A protein surface made of a β-strand beside a helix poses a mixed chemical problem. The strand offers backbone groups for hydrogen bonding, but its side chains mingle charges with nonpolar patches, and a binder must satisfy both without burying a charge unpaired. Here the surface belongs to the small ribosomal subunit protein bS6 from Verrucomicrobiota, and the binder is a nanobody. All structures are computed, and the binding outcomes are judged from those models rather than measured.

Target sequence: MKTRNYSATIVIDPSGSEGSSNEMIPKLTEAIAQSDGEVNKVVELGQHDFAYPIKKNFTKGTYLQFEITGSPDTPGKIKEKLRLEKKVDRILIECSN

Starting nanobody: QVQLVESGGGLVQAGGSLRLSCAASGAYFSVKAMTWFRQAPGKEREFVAAVQTSIDSTTYLPSVKGRFTISRDNAKNTVYLQMSSLKPEDTAVYYCGGTRILLTKDPKDYDYWGQGTQVTVSS

The two are predicted to dock like this:
């Protein structure tokens, strides 16, 4: 009975049709569900230029914030599940309890 | 600016079915999710099911998953909750809420509410 509340900030590539929040949020929600996480809230924080672009064509990011209930293992599972997702630039997960 | 009107509630025996409707009017374009909540006497409003207005992304309270189905008809700006295999513990006032947040289970995040429709499930 170890439940944790997390805030996950996931930055996605807004380029092309695949990068819209409407296309990405279902994918991210499913990945979180497969990581023993339950998404309770999703907010689009906005689109911002990167101070330190990693990729030449990826100079902006759309910031999505997910509030999640899960297990102590959920953050690691989310990061592993999304490691190869090309549209995901960064993942920051903080425990809120 | 957005008005929500629920309908379809009533009295039904356990194991029965009901379909709730939530008709939306006004400046609906700002609403990102439509959600059913329910409130039994003496309890807080409880999230039941949500659907995003732009795509068919749905979320359910675990205890109703497989029994309840949320859907929408964009031509009528109407969201439905098909309830099957009803149990006495489903008895509540059911509220339709609208929010500018893509997904939230917190009633405080909802900008628009309907008047509610009573669902009573007898044993």
């Amino acid at each position: 009975m170890k439940t944790r509340n997390y805030s996950a900030t996931i930055v996605i590539d807004p380029s092309g049709s695949e990068g819209s929040s409407n296309e990405m949020i279902p994918k991210l929600t499913e990945a979180i569900a497969q990581s023993d996480g339950e998404v309770n809230k999703v907010v689009e924080l906005g689109q911002h230029d990167f101070a330190y672009p990693i990729k030449k064509n990826f100079t902006k990011g759309t910031y999505l914030q997910f509030e999640i209930t899960g297990s102590p293992d959920t953050p690691g599972k989310i990061k592993e599940k999304l490691r190869l997702e090309k549209k995901v630039d960064r993942i920051l997960i903080e425990c809120s309890n | 600016q957005v008005q929500l009107v629920e309908s379809g509630g009533g009295l039904v025996q356990a194991g029965g079915s009901l379909r709730l409707s939530c008709a939306a009017s006004g400046a609906y374009f700002s609403v990102k999710a439509m959600t059913w909540f329910r409130q039994a006497p003496g309890k807080e409003r409880e999230f039941v099911a949500a659907v995003q207005t732009s795509i068919d992304s749905t979320t359910y309270l675990p205890s109703v998953k497989g029994r309840f189905t949320i859907s929408r008809d964009n031509a009528k700006n109407t969201v439905y909750l098909q309830m099957s295999s009803l149990k006495p513990e489903d008895t509540a006032v059911y509220y339709c809420g609208g929010t500018r947040i893509l997904l939230t289970k917190d009633p405080k995040d909802y900008d628009y509410w309907g008047q509610g429709t009573q669902v009573t499930v007898s044993s």

Residues are numbered sequentially along each chain, not by an antibody scheme. The nanobody's CDR2 loop meets the target's helix at Asn22 and Pro26, while CDR3 touches helical Ile25 and runs along the strand that extends from Glu38 to Glu44. Every replacement is made in the nanobody, and each candidate is compared with the current lead, which at first is the starting design.

## Candidate 1: Ser54Asp

Ser54, in CDR2, forms a hydrogen bond with the target's Asn22. Replacing it with aspartate is predicted to be neutral for binding. Asp54 keeps no steady contact with the target, and the nanobody's Leu102 loses its contact with Ile25. The serine's hydrogen bond therefore seems dispensable, but the lead stays unchanged.

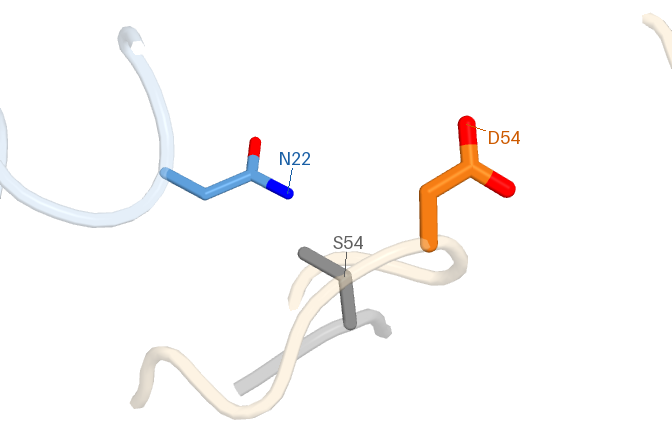
Ser54Asp near the target's Asn22, with the old side chain in gray, the new one in orange and target residues in blue. These views use one predicted model apiece and draw its polar contacts as dashes; the description keeps to bonds found in a majority of the models.

## Candidate 2: Thr104Glu

Thr104, in CDR3, rests against the target's Lys41. The glutamate variant is predicted to be a weaker binder than the current lead, and it has no reliable modelled placement. An acid beside a lysine looks attractive, but a long, charged side chain may fit poorly so close to the strand.

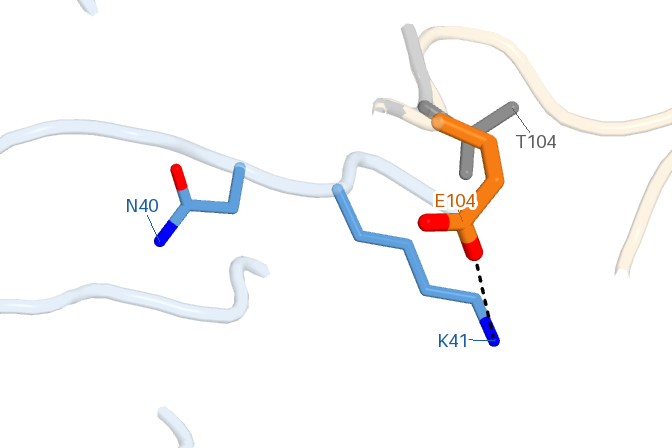
Thr104Glu with the target's Asn40 and Lys41.

## Candidate 3: Lys105His and Asp109Gln

In CDR3, Lys105 forms a salt bridge with the target's Glu38 and lies against Asn40, with hydrogen bonds that include a backbone pairing. Asp109 forms a salt bridge with the target's Lys41. Histidine and glutamine at these positions render the nanobody less sticky in the prediction. No dependable complex emerges. Both replacements give up a full charge, and their effects cannot be separated here.

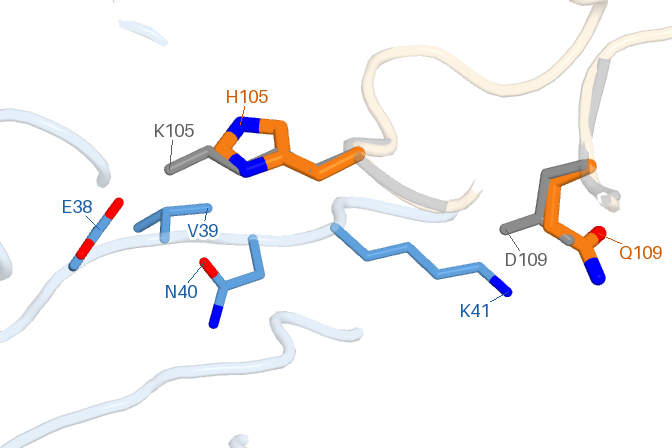
Lys105His and Asp109Gln laid onto the earlier design's pose, with target residues Glu38 through Lys41.

## Candidate 4: Lys105His and Asp109Gly

Histidine again replaces the lysine that pairs with the target's Glu38, while glycine replaces the aspartate that pairs with Lys41. Predicted affinity decreases relative to the current lead, and the binding geometry is uncertain. A shorter, mostly neutral histidine and a glycine with no side chain are unlikely to sustain either salt bridge.

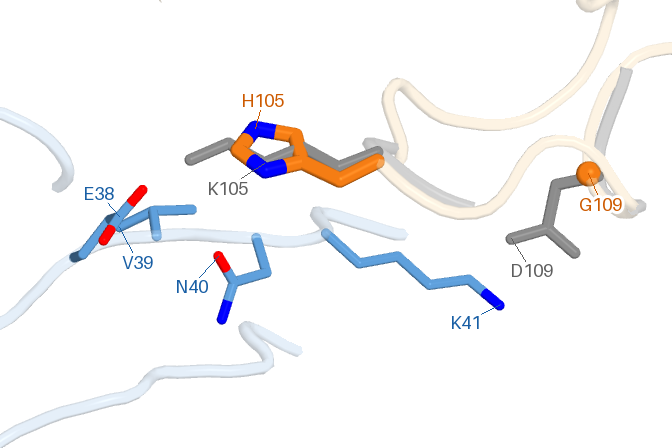
Lys105His and Asp109Gly laid onto the earlier design's pose, with target residues Glu38 through Lys41.

## Candidate 5: Lys105Leu

Leucine alone replaces Lys105, the partner of the target's Glu38 and Asn40. In a word, the predicted result is worse. The model cannot position this variant with confidence. Leucine can mimic the hydrocarbon stem of lysine but lacks its charged tip, which suggests that nonpolar contact is insufficient here.

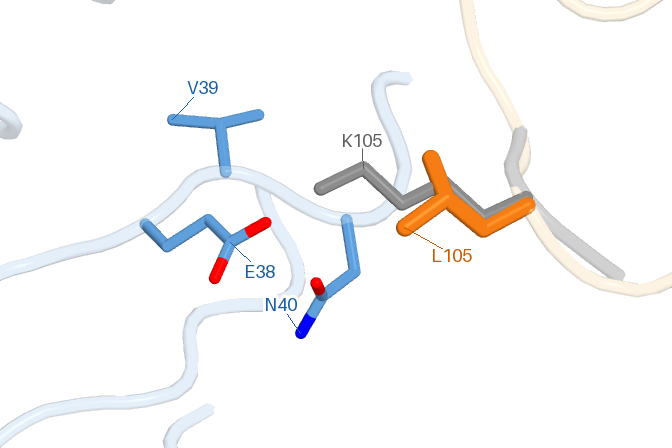
Lys105Leu with the target's Glu38, Val39 and Asn40.

## Candidate 6: Leu103Asp and Thr104Ser

Leu103, in CDR3, lies against the target's Val39 and Val42 and forms a backbone hydrogen bond with Val42, while Thr104 touches Lys41. Changing them to aspartate and serine is predicted to hurt binding, and no trustworthy arrangement is found. A carboxylate among valines would be costly to strip of water, although this pair alone cannot assign the loss to either replacement.

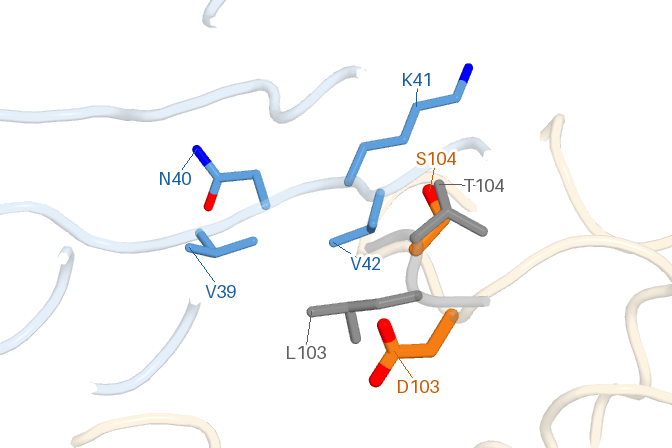
Leu103Asp and Thr104Ser laid onto the earlier design's pose, with target residues Val39 through Val42.

## Candidate 7: Asp109Gln

Asp109, the salt-bridge partner of the target's Lys41, now becomes glutamine on its own. This variant is expected to bind more weakly than the current lead, and its placement is unresolved. An amide can form hydrogen bonds but cannot balance a lysine's charge. This replacement would be enough to account for the direction of candidate 3.

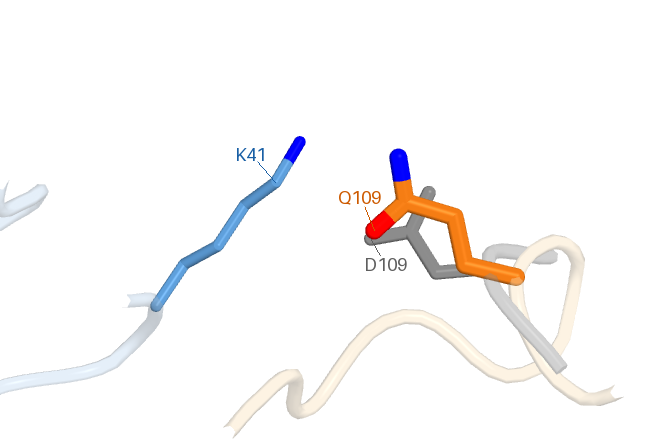
Asp109Gln with the target's Lys41.

## Candidate 8: Asp109Gly

Glycine alone replaces the aspartate facing the target's Lys41. The change makes the nanobody less sticky in the model, which offers no convincing complex. Glycine may loosen the loop, but since glutamine also fares poorly, the simplest shared explanation is the missing negative charge.

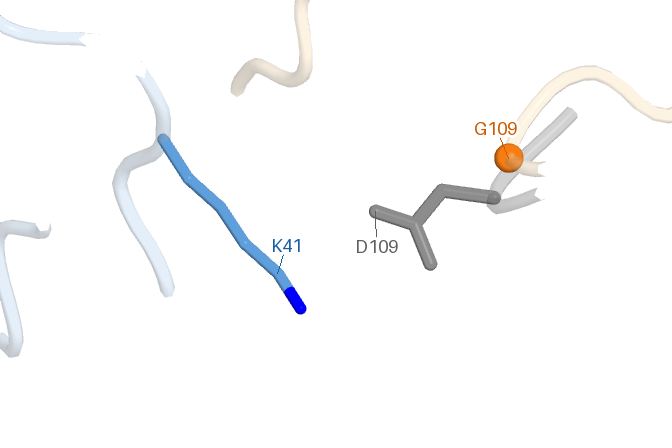
Asp109Gly with the target's Lys41.

## Candidate 9: Ser54Leu

Leucine replaces the CDR2 serine that hydrogen bonds to the target's Asn22. Computed affinity falls, and the variant has no well-defined position on the target. Aspartate gives up the same hydrogen bond without penalty, so the likelier difficulty is leucine's bulk or nonpolar character in a polar spot.

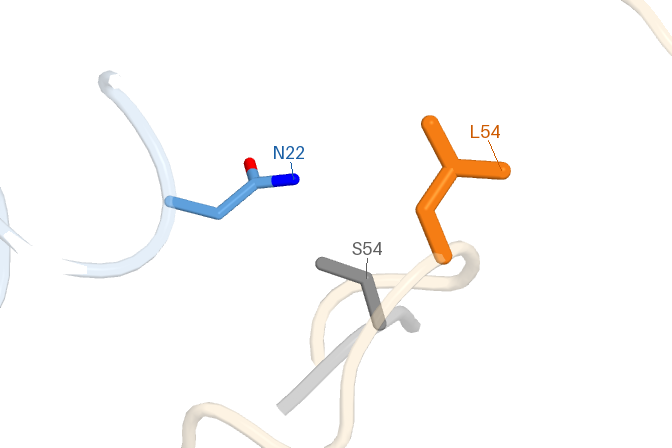
Ser54Leu with the target's Asn22.

## Candidate 10: Leu103Arg and Thr104Val

Arginine replaces Leu103, which contacts the target's Val39 and Val42, and valine replaces Thr104 beside Lys41. The predicted verdict is worse, with no reliable structure of the complex. The pair brings a charge to a nonpolar patch and removes a hydroxyl next door, and either could be responsible.

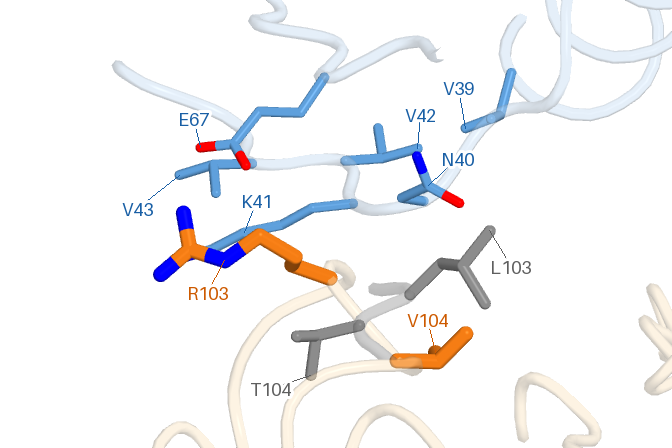
Leu103Arg and Thr104Val laid onto the earlier design's pose, with target residues Val39 through Val43 and Glu67.

## Candidate 11: Ile55Phe

Ile55, in CDR2, leans on Asn22 and Pro26 of the target's helix. The change to phenylalanine is neutral for predicted binding. Phe55 retains the Asn22 contact but loses Pro26, while the nanobody's Leu102 gains contact with Glu44. The position appears to accept a larger nonpolar group without rewarding it, and the lead keeps isoleucine.

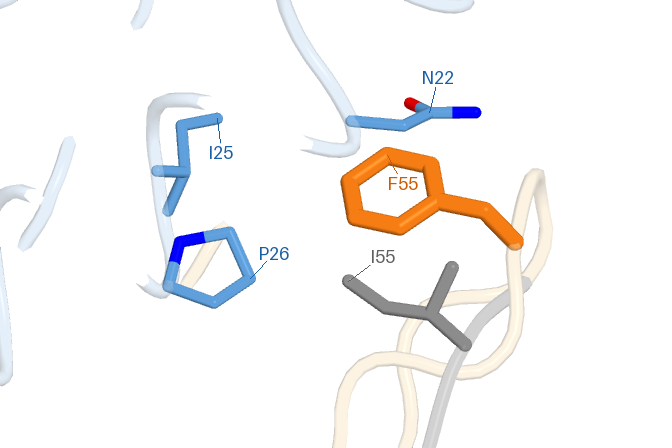
Ile55Phe with the target's Asn22, Ile25 and Pro26.

## Candidate 12: Ile55Thr and Asp109Arg

Threonine replaces Ile55, which touches the target's Asn22 and Pro26, and arginine replaces Asp109 opposite Lys41. The variant is a weaker binder than the current lead in the prediction, and its docking is uncertain. Arginine would set one positive charge against another, consistent with the other losses at position 109. The contribution of threonine remains unknown.

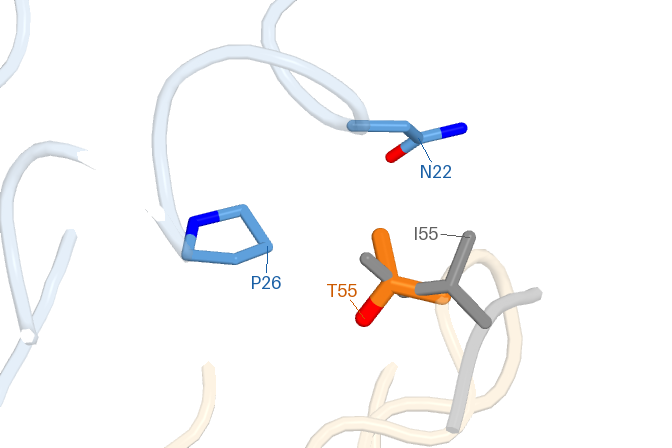
Ile55Thr laid onto the earlier design's pose, with the target's Asn22 and Pro26.

## Candidate 13: Thr104Val

Valine alone replaces Thr104 against the target's Lys41, exchanging a hydroxyl for a methyl group. This is predicted to make the nanobody less sticky, and no secure placement results. Since the two residues are similar in shape, the hydroxyl probably matters. Valine also suffices for a loss like that of candidate 10, leaving the effect of Arg103 unsettled.

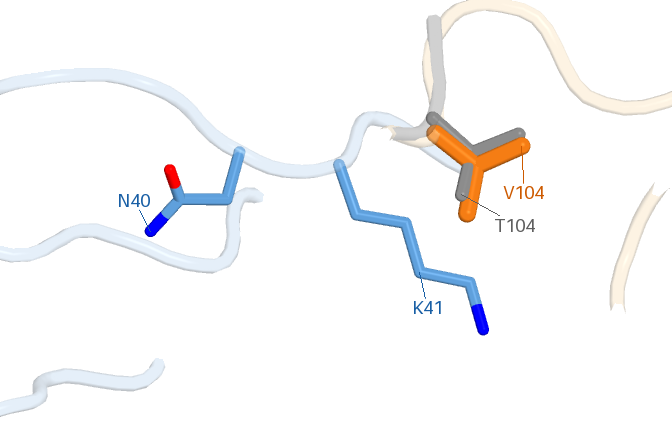
Thr104Val with the target's Asn40 and Lys41.

## Candidate 14: Thr104Ser

Serine replaces the same threonine beside the target's Lys41, keeping the hydroxyl and dropping the methyl group. Predicted affinity increases, and this candidate becomes the current lead.

Ser104 only grazes Asn40 and Lys41, while the nanobody's Leu102 gains contact with Glu44. The benefit may come from letting the loop settle differently along the strand. A preference for a small, polar side chain would fit the results for glutamate, valine and serine alike. The result also points to Asp103 as the likely liability in candidate 6.

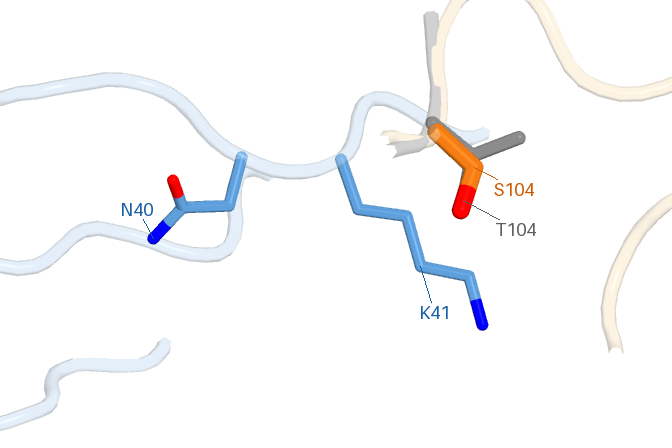
Thr104Ser with the target's Asn40 and Lys41.

## Candidate 15: Lys105Thr

In the lead carrying Ser104, Lys105 still forms its salt bridge with the target's Glu38 and pairs with the backbone of Asn40. With threonine in its place, the prediction is far worse, and the model finds no credible complex. Threonine is polar but short and uncharged. Together with the leucine result, this suggests that the position needs both reach and positive charge.

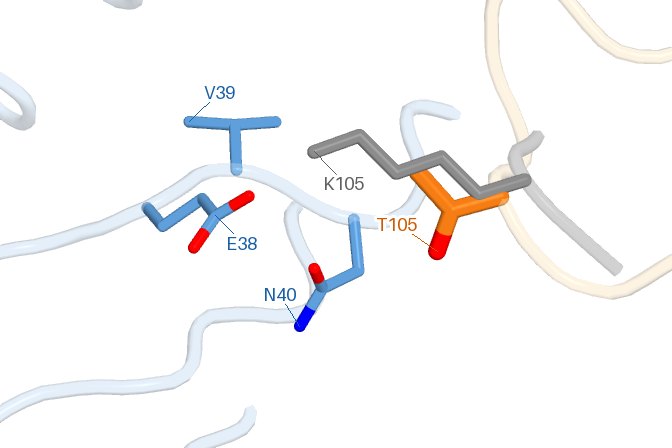
Lys105Thr with the target's Glu38, Val39 and Asn40.

## Candidate 16: Leu102Tyr and Leu103Phe

In the current lead, Leu102 of CDR3 contacts the target's Ile25, Val42 and Glu44, Leu103 contacts Val42, and both form backbone hydrogen bonds with Val42. Changing them to tyrosine and phenylalanine is predicted to help binding greatly, and both replacements are carried forward.

Tyr102 keeps the leucine's partners, Phe103 adds contact with Asn40, and the backbone pairing survives. Elsewhere, Lys32 of CDR1 gains a salt bridge with the target's Glu44, and the nanobody's Ser104 and Asp109 now press against Lys41. The broad rings plausibly cover the surface more fully and seat the loop better, but neither can be credited separately.

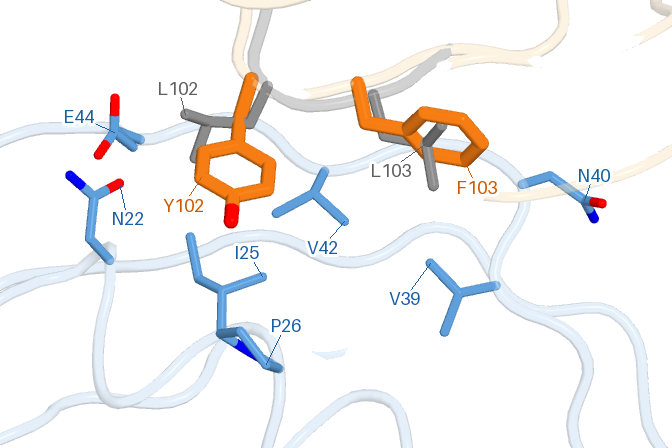
Leu102Tyr and Leu103Phe with target residues including Ile25, Asn40, Val42 and Glu44.

## Candidate 17: Tyr102Trp

Tyr102 spans the target's helix and strand, touching Ile25, Val42 and Glu44. The tryptophan variant is predicted to be a stronger binder, and it becomes the current lead.

Trp102 preserves those contacts and the backbone bond to Val42, reaches Pro26, and forms a hydrogen bond with Asn22. The nanobody's Lys105 also recovers a hydrogen bond to Asn40. An indole offers a larger face along with an NH donor, a combination that seems to suit a nonpolar patch with a polar rim.

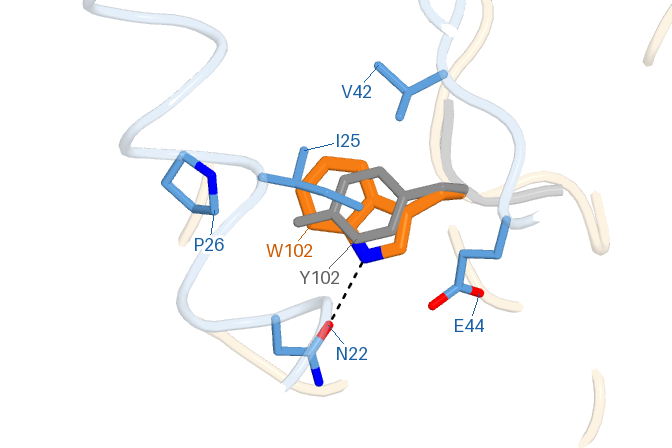
Tyr102Trp with the target's Asn22, Ile25, Pro26, Val42 and Glu44.

## Candidate 18: Ser57Leu

Ser57, in CDR2, makes only glancing contact with the target's Pro26. Leucine here leaves the nanobody no more or less sticky in the prediction. Leu57 does settle against Pro26, but the nanobody's Trp102 loses its contact with that proline. One contact appears to be traded for another, and the lead retains serine.

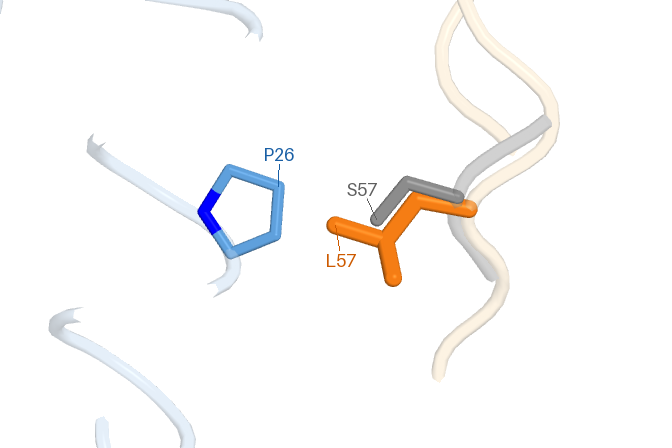
Ser57Leu with the target's Pro26.

## Candidate 19: Ile101Val

Ile101, in CDR3, lightly brushes the target's Lys41, Val42 and Val43. With valine in its place, predicted affinity is maintained. Val101 just skims Val42, and the nanobody's Lys105 loses a hydrogen bond to Asn40. The extra carbon of isoleucine seems to contribute little, and the replacement is not adopted.

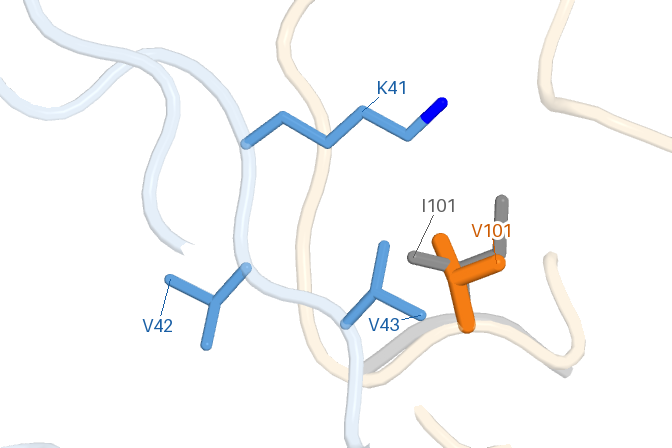
Ile101Val with the target's Lys41, Val42 and Val43.

## What the target favors

The best design overall is candidate 17, which differs from the start by Leu102Trp, Leu103Phe and Thr104Ser. It is predicted to bind far better than the starting nanobody, and its interface is modelled with confidence.

Final nanobody: QVQLVESGGGLVQAGGSLRLSCAASGAYFSVKAMTWFRQAPGKEREFVAAVQTSIDSTTYLPSVKGRFTISRDNAKNTVYLQMSSLKPEDTAVYYCGGTRIWFSKDPKDYDYWGQGTQVTVSS

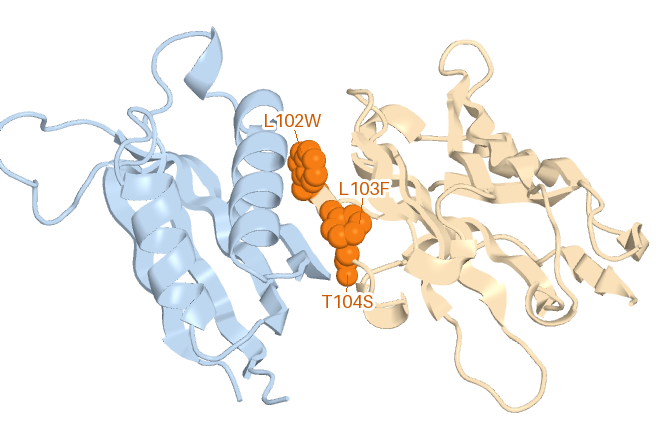
The final complex, with the target in pale blue, the nanobody in pale orange and the side chains that differ from the start as orange spheres.

The predictions favor an interface carried by CDR3, whose backbone pairs with the target's strand at Asn40 and Val42. Position 102 does best with a large aromatic residue, especially tryptophan, which bridges Ile25 and Pro26 of the helix to Val42 and Glu44 of the strand and hydrogen bonds to Asn22. Position 103 suits a nonpolar side chain over Val42, with phenylalanine favored as part of an aromatic pair. Position 104 prefers a small hydroxyl-bearing residue, with serine ahead of threonine.

Complementary charges flank this core: the nanobody's Lys105 meets the target's Glu38, Asp109 meets Lys41, and Lys32 meets Glu44, although that last pair is not tested by replacement. The edges are more forgiving, with the conservative or nonpolar replacements Ile55Phe, Ser57Leu and Ile101Val making little predicted difference.

The models argue against removing the charge at 105 or 109, placing valine or glutamate at 104, and putting leucine at 54. A charge at 103 also looks unfavorable, though that evidence comes only from paired replacements.